# Designing a minibinder against the Lj965 prophage Cro-repressor

Target, Lj965 prophage Cro-repressor: MYQVNLELIKERRKTKGYSLKKMSDLMGFNDKAKYYRRETGEYNFKPEELPYLAKLLDIPLAKIFTHKVSKIETFDKERRNTK

Starting minibinder, 80 residues: NNDQNFSPRARMLLRRYQRVFERYARVKAAQNATKDKGLAARLRRKRKAIRRILRRVRRELAMAMGMEVNDADEEEDDDQ

A model of the two together, with the target as the first chain:
């Protein structure tokens, strides 16, 4: 699964003072729920939305497509441990 | 093994993604600017074709970065 750095996106949006509604307007949505679902990870950003989002928030696109790899393939192990 | 650096292939795919998005954006702007419905329909088709390329490049980028591809379903809302 490629990782979108949703926490960075959320933090940068808040730093810029943009509401969820403002983000939806800037992205061309008429419904803040569409942006909210993307920022929470419930729905994936569309391919054309990621470069747009990165520009709006002054985030280098490379930081949006961050690579997150568990040190020891422990992602499944931690899920089994249910922390 | 926290590899924050992108491979040369991943960097090349990032640049391609940005260039293809620029084409997408220009075609979308032209579609929005015209009042000719025939031209708008042609530009809409071209924009959708470029979007398919964007989707493919994004998938290749994810694979090059060692990530699983999990966006089998995408919402289409360009007919607003």
């Amino acid at each position: 699964m490629y990782q979108v750095n949703l926490e960075l996106i959320k933090e940068r949006r808040k730093t810029k003072g943009y509401s969820l509604k403002k983000m939806s307007d800037l992205m061309g949505f008429n419904d803040k729920a569409k942006y909210y679902r993307r920022e929470t990870g419930e729905y994936n950003f569309k391919p054309e939305e990621l470069p747009y989002l990165a520009k709006l928030l002054d985030i280098p696109l490379a930081k949006i497509f961050t690579h997150k790899v568990s040190k020891i393939e422990t992602f499944d192990k931690e899920r089994r441990n249910t922390k | 093994n926290n590899d924050q650096n992108f491979s040369p292939r991943a960097r090349m795919l990032l640049r391609r993604y940005q260039r293809v998005f620029e084409r997408y954006a220009r075609v979308k702007a032209a579609q929005n600017a015209t009042k000719d419905k025939g031209l708008a329909a042609r530009l809409r088709r071209k924009r959708k074709a470029i979007r398919r390329i964007l989707r493919r490049v994004r998938r290749e980028l994810a694979m090059a970065m060692g990530m699983e591809v999990n966006d089998a379903d995408e919402e289409e809302d360009d007919d607003q």

Everything said here about structure and binding was computed; none of it was observed in an experiment.

The site on the target combines greasy patches with charge. Pro47, Glu48, Leu50, Pro51 and Tyr52 lie in one helical stretch, and Leu61, Ala62 and Lys63 in another. Tyr2, Gln3, Val4 and Phe65 come from strands, while Met1, Tyr43, Asn44, Lys46 and Pro60 sit in loops.

The starting binder met this surface mainly with two helices. In the model, helix 1 placed Leu14, Tyr17, Gln18, Phe21 and Tyr24 against the target, and helix 2 placed Arg51, Leu54, Arg58, Leu61 and Met65. Phe6 and the loop after helix 2 added contacts at the edges. Each mutant below was built from the best design so far and compared with it.

## 1. Tyr17Lys + Tyr24Thr

Both changes were in helix 1. The binder's Tyr17 made a side-chain hydrogen bond to the backbone of the target's Pro47 and lay against Pro51, Leu61 and Phe65. Tyr24 rested on the target's Glu48.

The mutant was predicted to bind more weakly, so neither change was kept. The model gave no reliable placement for the new side chains. A likely reason is that lysine put a charge among nonpolar target residues, though the share owed to Thr24 is unknown.

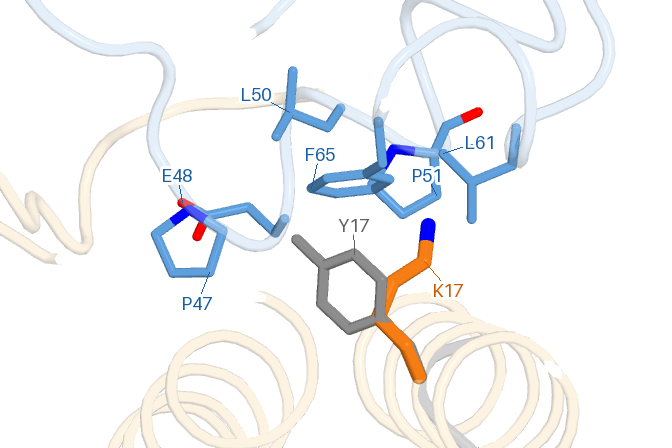
Close-up of Tyr17Lys, with the old side chain gray, the new one orange and target residues including Pro47, Pro51, Leu61 and Phe65 blue. In every panel, a dashed line is a polar contact in that particular model; the text follows the consensus of the predictions, so the two can differ.

## 2. Tyr17Trp + Ala62Gly

Here Tyr17, with the same contacts as before, became a larger aromatic residue. The binder's Ala62, in helix 2, had no steady contact with the target and became glycine.

This pair was predicted to bind much more weakly, and the best design so far was unchanged. No dependable interface was modelled. Tryptophan may have been too bulky for the space tyrosine filled, but glycine also tends to loosen helices, and the two effects were not separated.

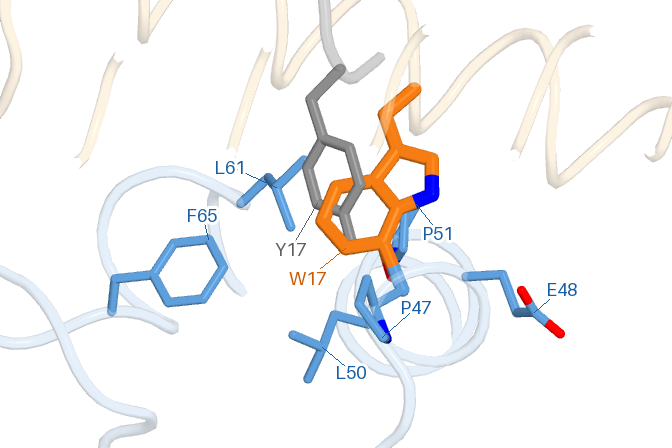
Close-up of Tyr17Trp, with target residues including Pro47, Pro51, Leu61 and Phe65.

## 3. Tyr17Ile

This single change replaced Tyr17 with a smaller, purely nonpolar side chain, one unable to make the hydrogen bond to Pro47's backbone.

The mutant was predicted to bind about as well as the best design so far, which was kept. In a shifted pose, Ile17 touched the target's Pro47 and Glu48. Elsewhere, the binder's Arg58 gained a salt bridge with Glu48, while Phe21 lost its contact with Pro51. The likely reading is that a nonpolar residue can serve here, with gains and losses roughly balancing.

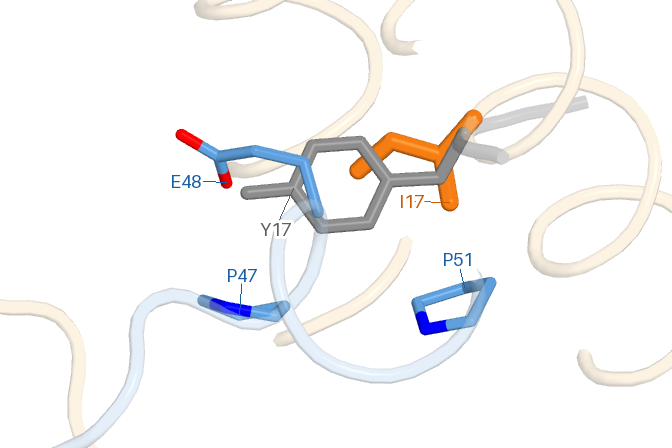
Close-up of Tyr17Ile, the old binder laid onto the new pose, with the target's Pro47, Glu48 and Pro51.

## 4. Tyr24Lys + Leu61Tyr

Tyr24 touched the target's Glu48 from helix 1. The binder's Leu61, in helix 2, lay against the target's Phe65.

The mutant was predicted to bind much more weakly, and both changes were dropped. No trustworthy contacts were modelled for either new residue. Lys24 had a charge opposite to Glu48's, so charge alone does not explain the drop. Tyrosine's added size and polarity at position 61 may have contributed, but the pair leaves that open.

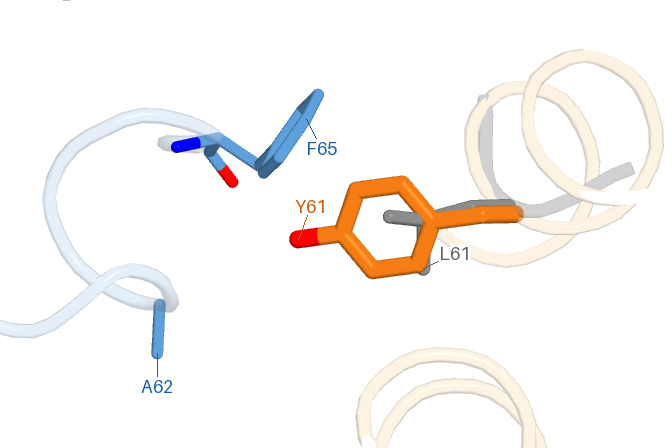
Close-up of Leu61Tyr, laid onto the earlier design's pose, with the target's Ala62 and Phe65.

## 5. Leu14Val + Leu54Ile

Both changes kept a nonpolar side chain but altered its shape. Leu14, in helix 1, sat against the target's Leu61 and Ala62; Leu54, in helix 2, sat against Pro47 and Glu48.

Even so, the mutant was predicted to bind much more weakly, and the earlier leucines stayed. The new contacts could not be read with confidence. Valine is smaller than leucine, and isoleucine branches differently, so poorer filling of the interface is a plausible cause. Which position mattered more is unresolved.

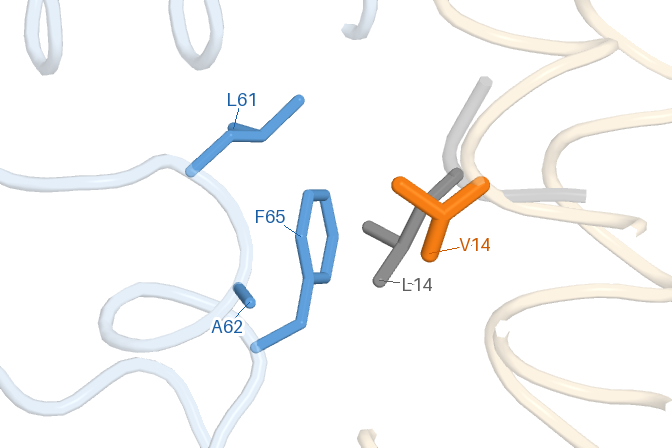
Close-up of Leu14Val, laid onto the earlier design's pose, with the target's Leu61, Ala62 and Phe65.

## 6. Leu61Tyr + Ala62Met

Two neighbours in helix 2 changed together. The binder's Leu61 touched the target's Phe65, while its Ala62 had no steady target contact.

The prediction was much weaker binding, so the best design so far stood. The model did not settle on a credible arrangement. Both replacements were larger than the originals, and crowding is one possible explanation. Tyr61 had now appeared in two much weaker mutants, each time with a different partner.

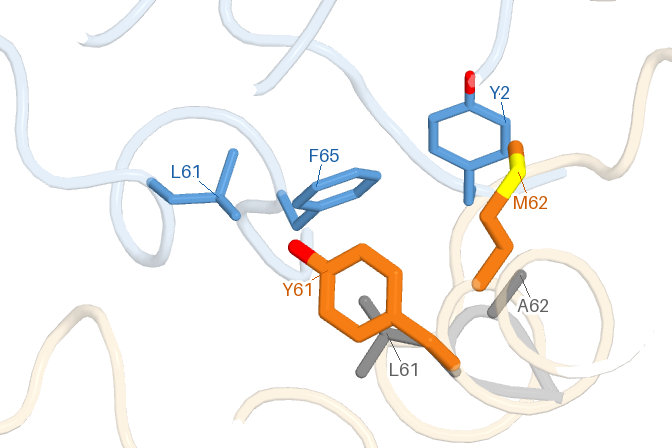
Close-up of Leu61Tyr + Ala62Met, laid onto the earlier design's pose, with the target's Tyr2, Leu61 and Phe65.

## 7. Glu75Trp + Glu76Trp

These changes were in the binder's C-terminal loop. Glu75 formed a salt bridge with the target's Arg37, and its backbone hydrogen-bonded to Tyr43, which it also touched. Glu76 only brushed Lys46.

With both acids replaced, the mutant was predicted to bind much more weakly and was not carried forward. No firm contacts emerged for the tryptophans. The probable problem was exchanging negative charge for bulky, mostly nonpolar groups beside a basic part of the target.

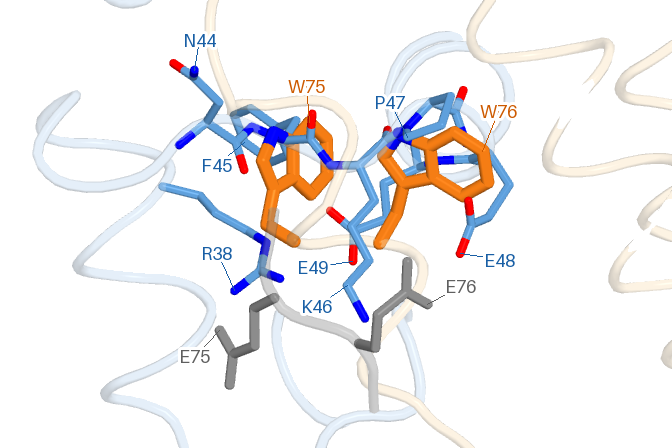
Close-up of Glu75Trp + Glu76Trp, laid onto the earlier design's pose, with target residues including Arg38, Asn44, Lys46 and Glu48.

## 8. Arg51Asn

Arg51, in helix 2, made a salt bridge with the target's Glu48 and rested against it, despite having Lys46, a like charge, nearby. Asparagine is shorter and neutral.

This single change was predicted to bind much more weakly, so Arg51 remained. The model offered no dependable pose for Asn51. The simplest inference is that losing the positive charge opposite Glu48 cost more than was gained by easing the repulsion from Lys46.

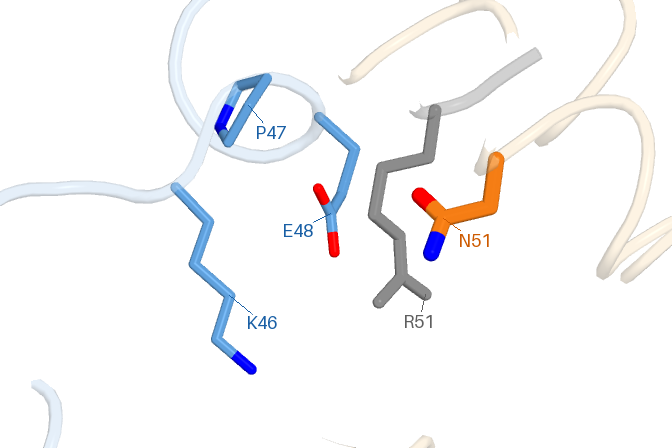
Close-up of Arg51Asn, with the target's Lys46, Pro47 and Glu48.

## 9. Leu54Glu + Arg58Met

Both positions were in helix 2. Leu54 touched the target's Pro47 and Glu48. Arg58 made a side-chain hydrogen bond to the backbone of Phe45 and lay against Pro47 and Phe65.

The mutant was predicted to bind much more weakly, leaving the best design so far in place. Its interface was not modelled reliably. Glu54 would have brought a negative charge towards the target's own Glu48, a likely source of repulsion. The effect of Met58 cannot be isolated.

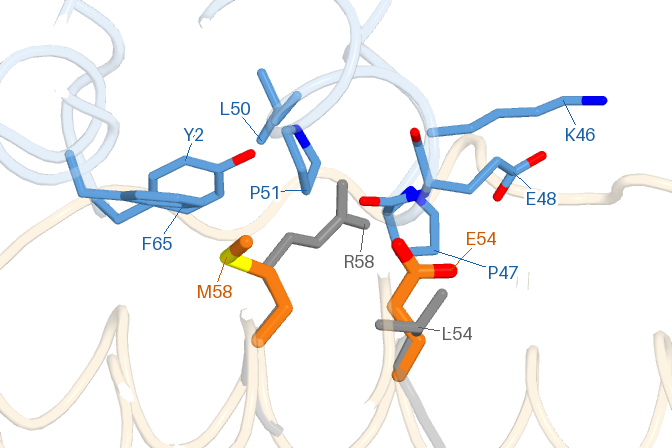
Close-up of Arg58Met + Leu54Glu, laid onto the earlier design's pose, with target residues including Pro47, Glu48, Leu50 and Phe65.

## 10. Gln18Leu + Glu68Arg

Gln18, in helix 1, lay against the target's Leu61. Glu68, in the loop after helix 2, had no steady contact with the target.

The pair was predicted to bind much more weakly, and neither change was adopted. No convincing pose was found. A leucine facing the target's Leu61 seems chemically reasonable, and Glu68 had little to lose, so the earlier contacts do not explain this result.

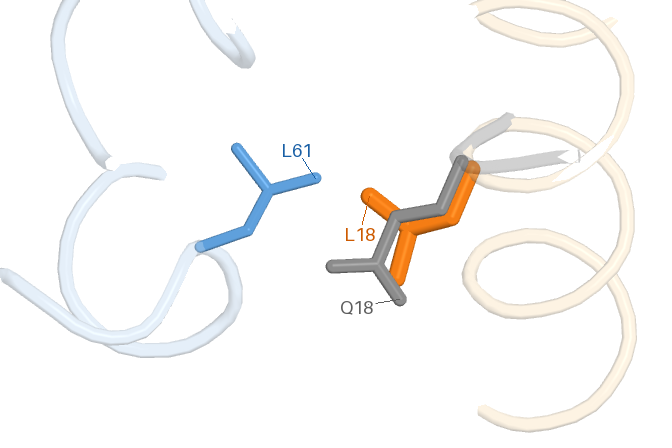
Close-up of Gln18Leu, laid onto the earlier design's pose, with the target's Leu61.

## 11. Phe21Leu

Phe21, in helix 1, rested on the target's Glu48, Pro51 and Tyr52. Leucine kept the nonpolar character but removed the aromatic ring.

The mutant was predicted to bind much more weakly, and Phe21 was retained. Contacts for Leu21 were too uncertain to interpret. Because this was a lone change, the loss points to the ring itself: its size and aromatic character probably suit Pro51 and Tyr52 better than leucine does.

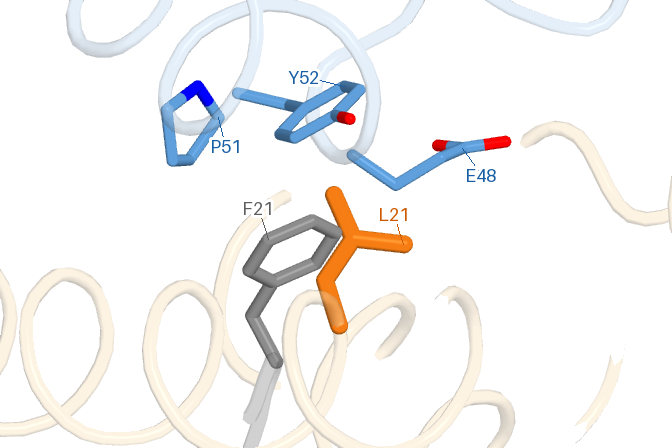
Close-up of Phe21Leu, with the target's Glu48, Pro51 and Tyr52.

## 12. Arg51Asn + Met67Ala

Arg51Asn was tried again, this time with a change in the loop after helix 2. There, Met67 lay against the target's Tyr2 and Gln3. Arg51 still had its salt bridge with Glu48.

This mutant, too, was predicted to bind much more weakly, and the best design so far was not altered. The model again lacked a secure pose. Asn51 alone had already given a drop of this kind, so the outcome says little about Met67.

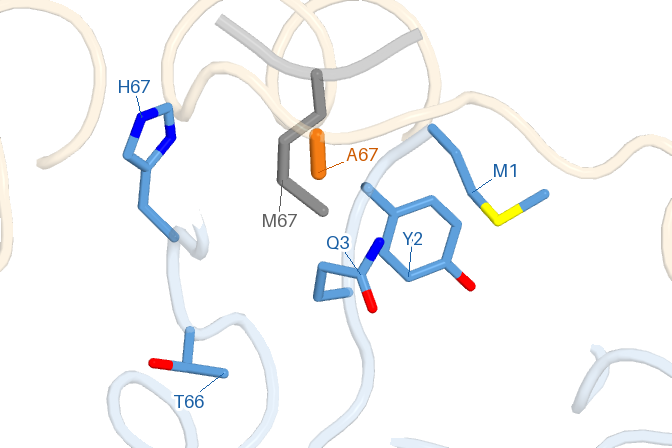
Close-up of Met67Ala, laid onto the earlier design's pose, with target residues including Met1, Tyr2 and Gln3.

## 13. Leu54Trp + Glu75Ala

Leu54 touched the target's Pro47 and Glu48. Glu75 contributed the salt bridge with Arg37, along with its contact and backbone hydrogen bond to Tyr43.

The mutant was predicted to bind more weakly, so both original residues stayed. No solid contacts were modelled for Trp54 or Ala75. Excess bulk at 54 and a lost charge at 75 are both reasonable suspects, and this pair cannot choose between them.

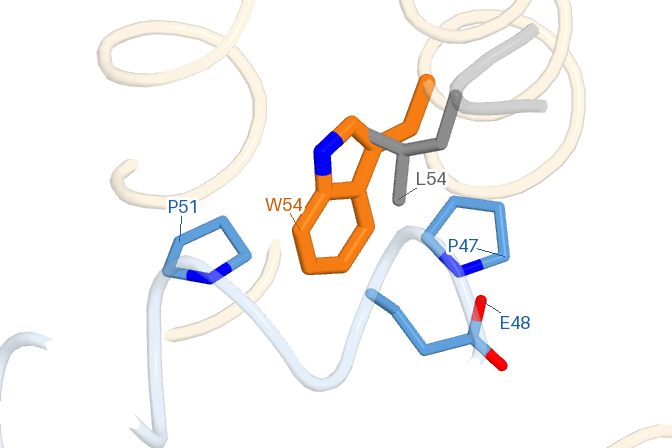
Close-up of Leu54Trp, with the target's Pro47, Glu48 and Pro51.

## 14. Leu54Trp

The tryptophan was then tried alone, again replacing the leucine that met the target's Pro47 and Glu48.

It was predicted to bind much more weakly, and Leu54 was kept. The new side chain had no reliable modelled position. Trp54 was therefore enough to weaken predicted binding without any change at 75, probably because it was too large for leucine's place.

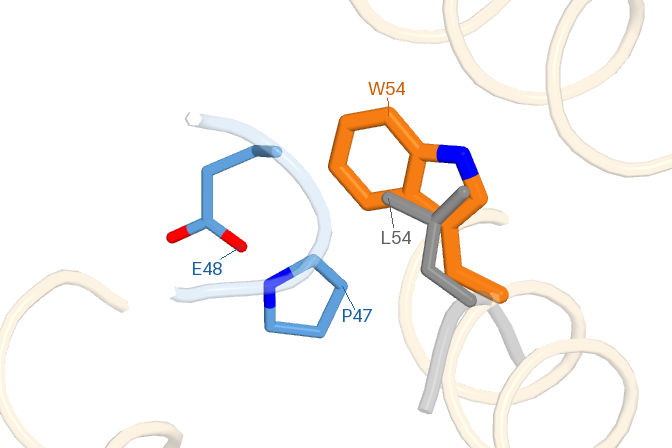
Close-up of Leu54Trp, with the target's Pro47 and Glu48.

## 15. Asn2Asp + Leu61Phe

Asn2, near the binder's N-terminus, had no steady target contact. The binder's Leu61 lay against the target's Phe65.

This mutant was predicted to bind much more tightly and became the best design so far, with both changes carried forward. Phe61 kept the contact with the target's Phe65, Asp2 just grazed Tyr2, and the pose shifted. The binder's Glu74 gained a contact with Lys46, although Tyr17, Arg58 and Met65 lost theirs with Phe65. An aromatic pairing at Phe65 may have helped, but the two changes were not separated.

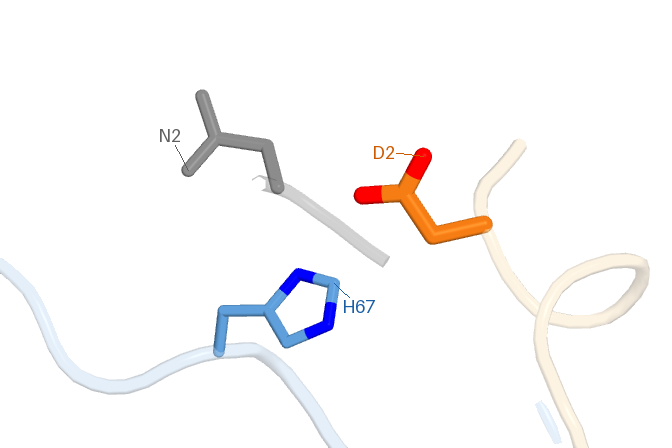
Close-up of Asn2Asp, the old binder laid onto the new pose, with the target's His67.

## 16. Arg58Tyr

In the updated design, Arg58 made a side-chain hydrogen bond to the backbone of the target's Phe45 and touched Pro47. The change replaced its charge with an aromatic ring.

The mutant was predicted to bind more tightly, so Tyr58 joined Asp2 and Phe61 in the best design so far. Tyr58 touched Pro47, Leu50 and Phe65, a nonpolar group that an aromatic side chain probably suits better. Arg55 gained a salt bridge with the target's Glu48 as Arg51 lost its own, and Glu75 lost its salt bridge with Arg37.

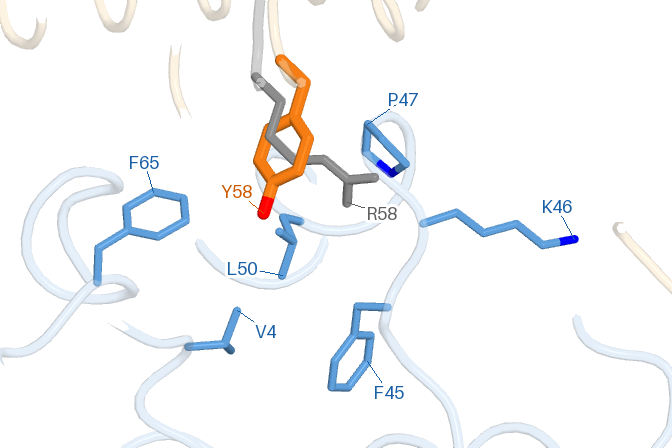
Close-up of Arg58Tyr, with target residues including Phe45, Pro47, Leu50 and Phe65.

## 17. Asp2Lys

In the best design so far, Asp2 rested against the target's Pro60 and Lys63. Lysine reversed its charge.

The mutant was predicted to bind about equally well, and Asp2 was kept. Lys2 had no steady target contact. Repulsion from Lys63 could explain why it stayed away, while the level outcome suggests that Asp2's contacts contributed little.

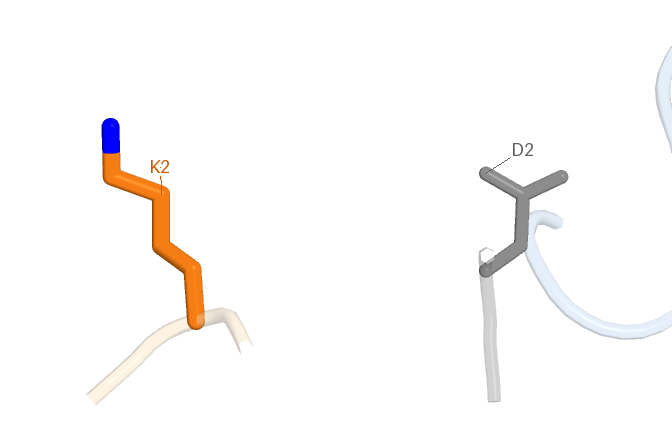
Close-up of Asp2Lys, the old binder laid onto the new pose, with no target residue close enough to be drawn.

## 18. Asp2Tyr

The same position, with the same contacts to Pro60 and Lys63, next received a large aromatic residue.

Predicted binding was again essentially unchanged, so Asp2 remained. Tyr2 made no steady contact with the target. As an aromatic residue fared no differently from a charged one, this end of the binder appears tolerant, probably because it lies at the interface's edge.

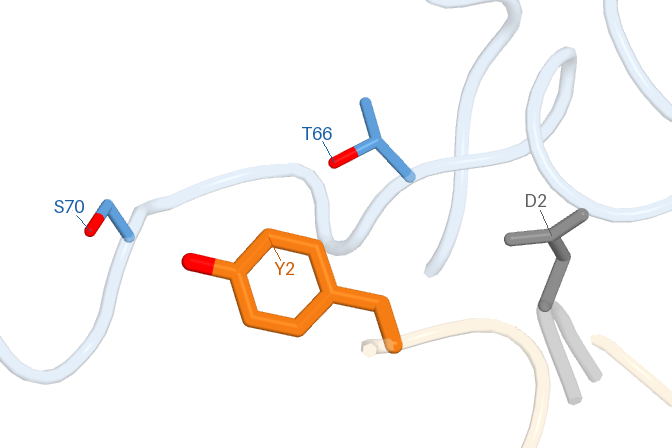
Close-up of Asp2Tyr, the old binder laid onto the new pose, with the target's Thr66 and Ser70.

## The final design

The overall best was the design from the sixteenth mutant, carrying Asn2Asp, Leu61Phe and Arg58Tyr. It was predicted to bind much more tightly than the starting design, with a confidently modelled interface.

Final binder: NDDQNFSPRARMLLRRYQRVFERYARVKAAQNATKDKGLAARLRRKRKAIRRILRRVYREFAMAMGMEVNDADEEEDDDQ

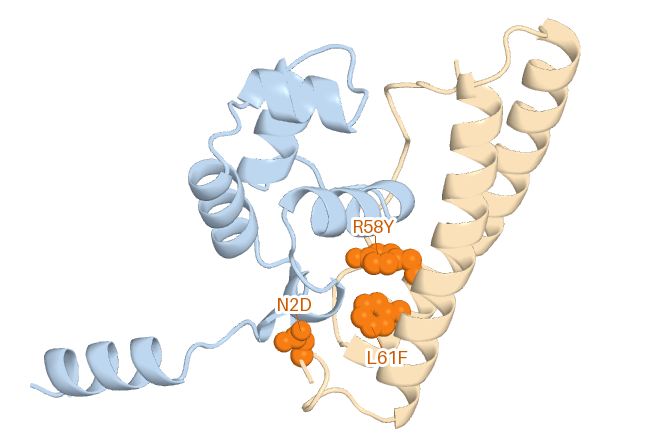
The whole final complex, with the target pale blue, the binder pale orange and the side chains that differ from the start shown as orange spheres.

## What this target wants from a binder

The predictions favor a nonpolar, partly aromatic face with a few well-placed charges. On helix 1, Phe21 should stay aromatic, since leucine alone was predicted to be much worse. Position 17 accepts tyrosine or isoleucine; lysine and tryptophan did poorly there, but only alongside other changes. Leu14 meets the target's Leu61 and Ala62 and is best left alone, though valine was tested only in a pair.

On helix 2, Leu54 should remain leucine. Tryptophan alone was predicted to weaken binding greatly, and isoleucine and glutamate fared badly in pairs. Tyrosine is favored at 58, where it reaches the target's Pro47, Leu50 and Phe65. Phenylalanine at 61 looks promising against Phe65, but it arrived together with Asp2; tyrosine there failed in two different pairs.

The target's Glu48 calls for positive charge nearby. Keep Arg51, and Arg55 too, which holds the salt bridge in the final model. In the C-terminal loop, avoid replacing both Glu75 and Glu76 with tryptophan, although the Glu75 salt bridge itself was lost in a design predicted to be better. Position 2 is the freest place tested and may suit changes made for other reasons.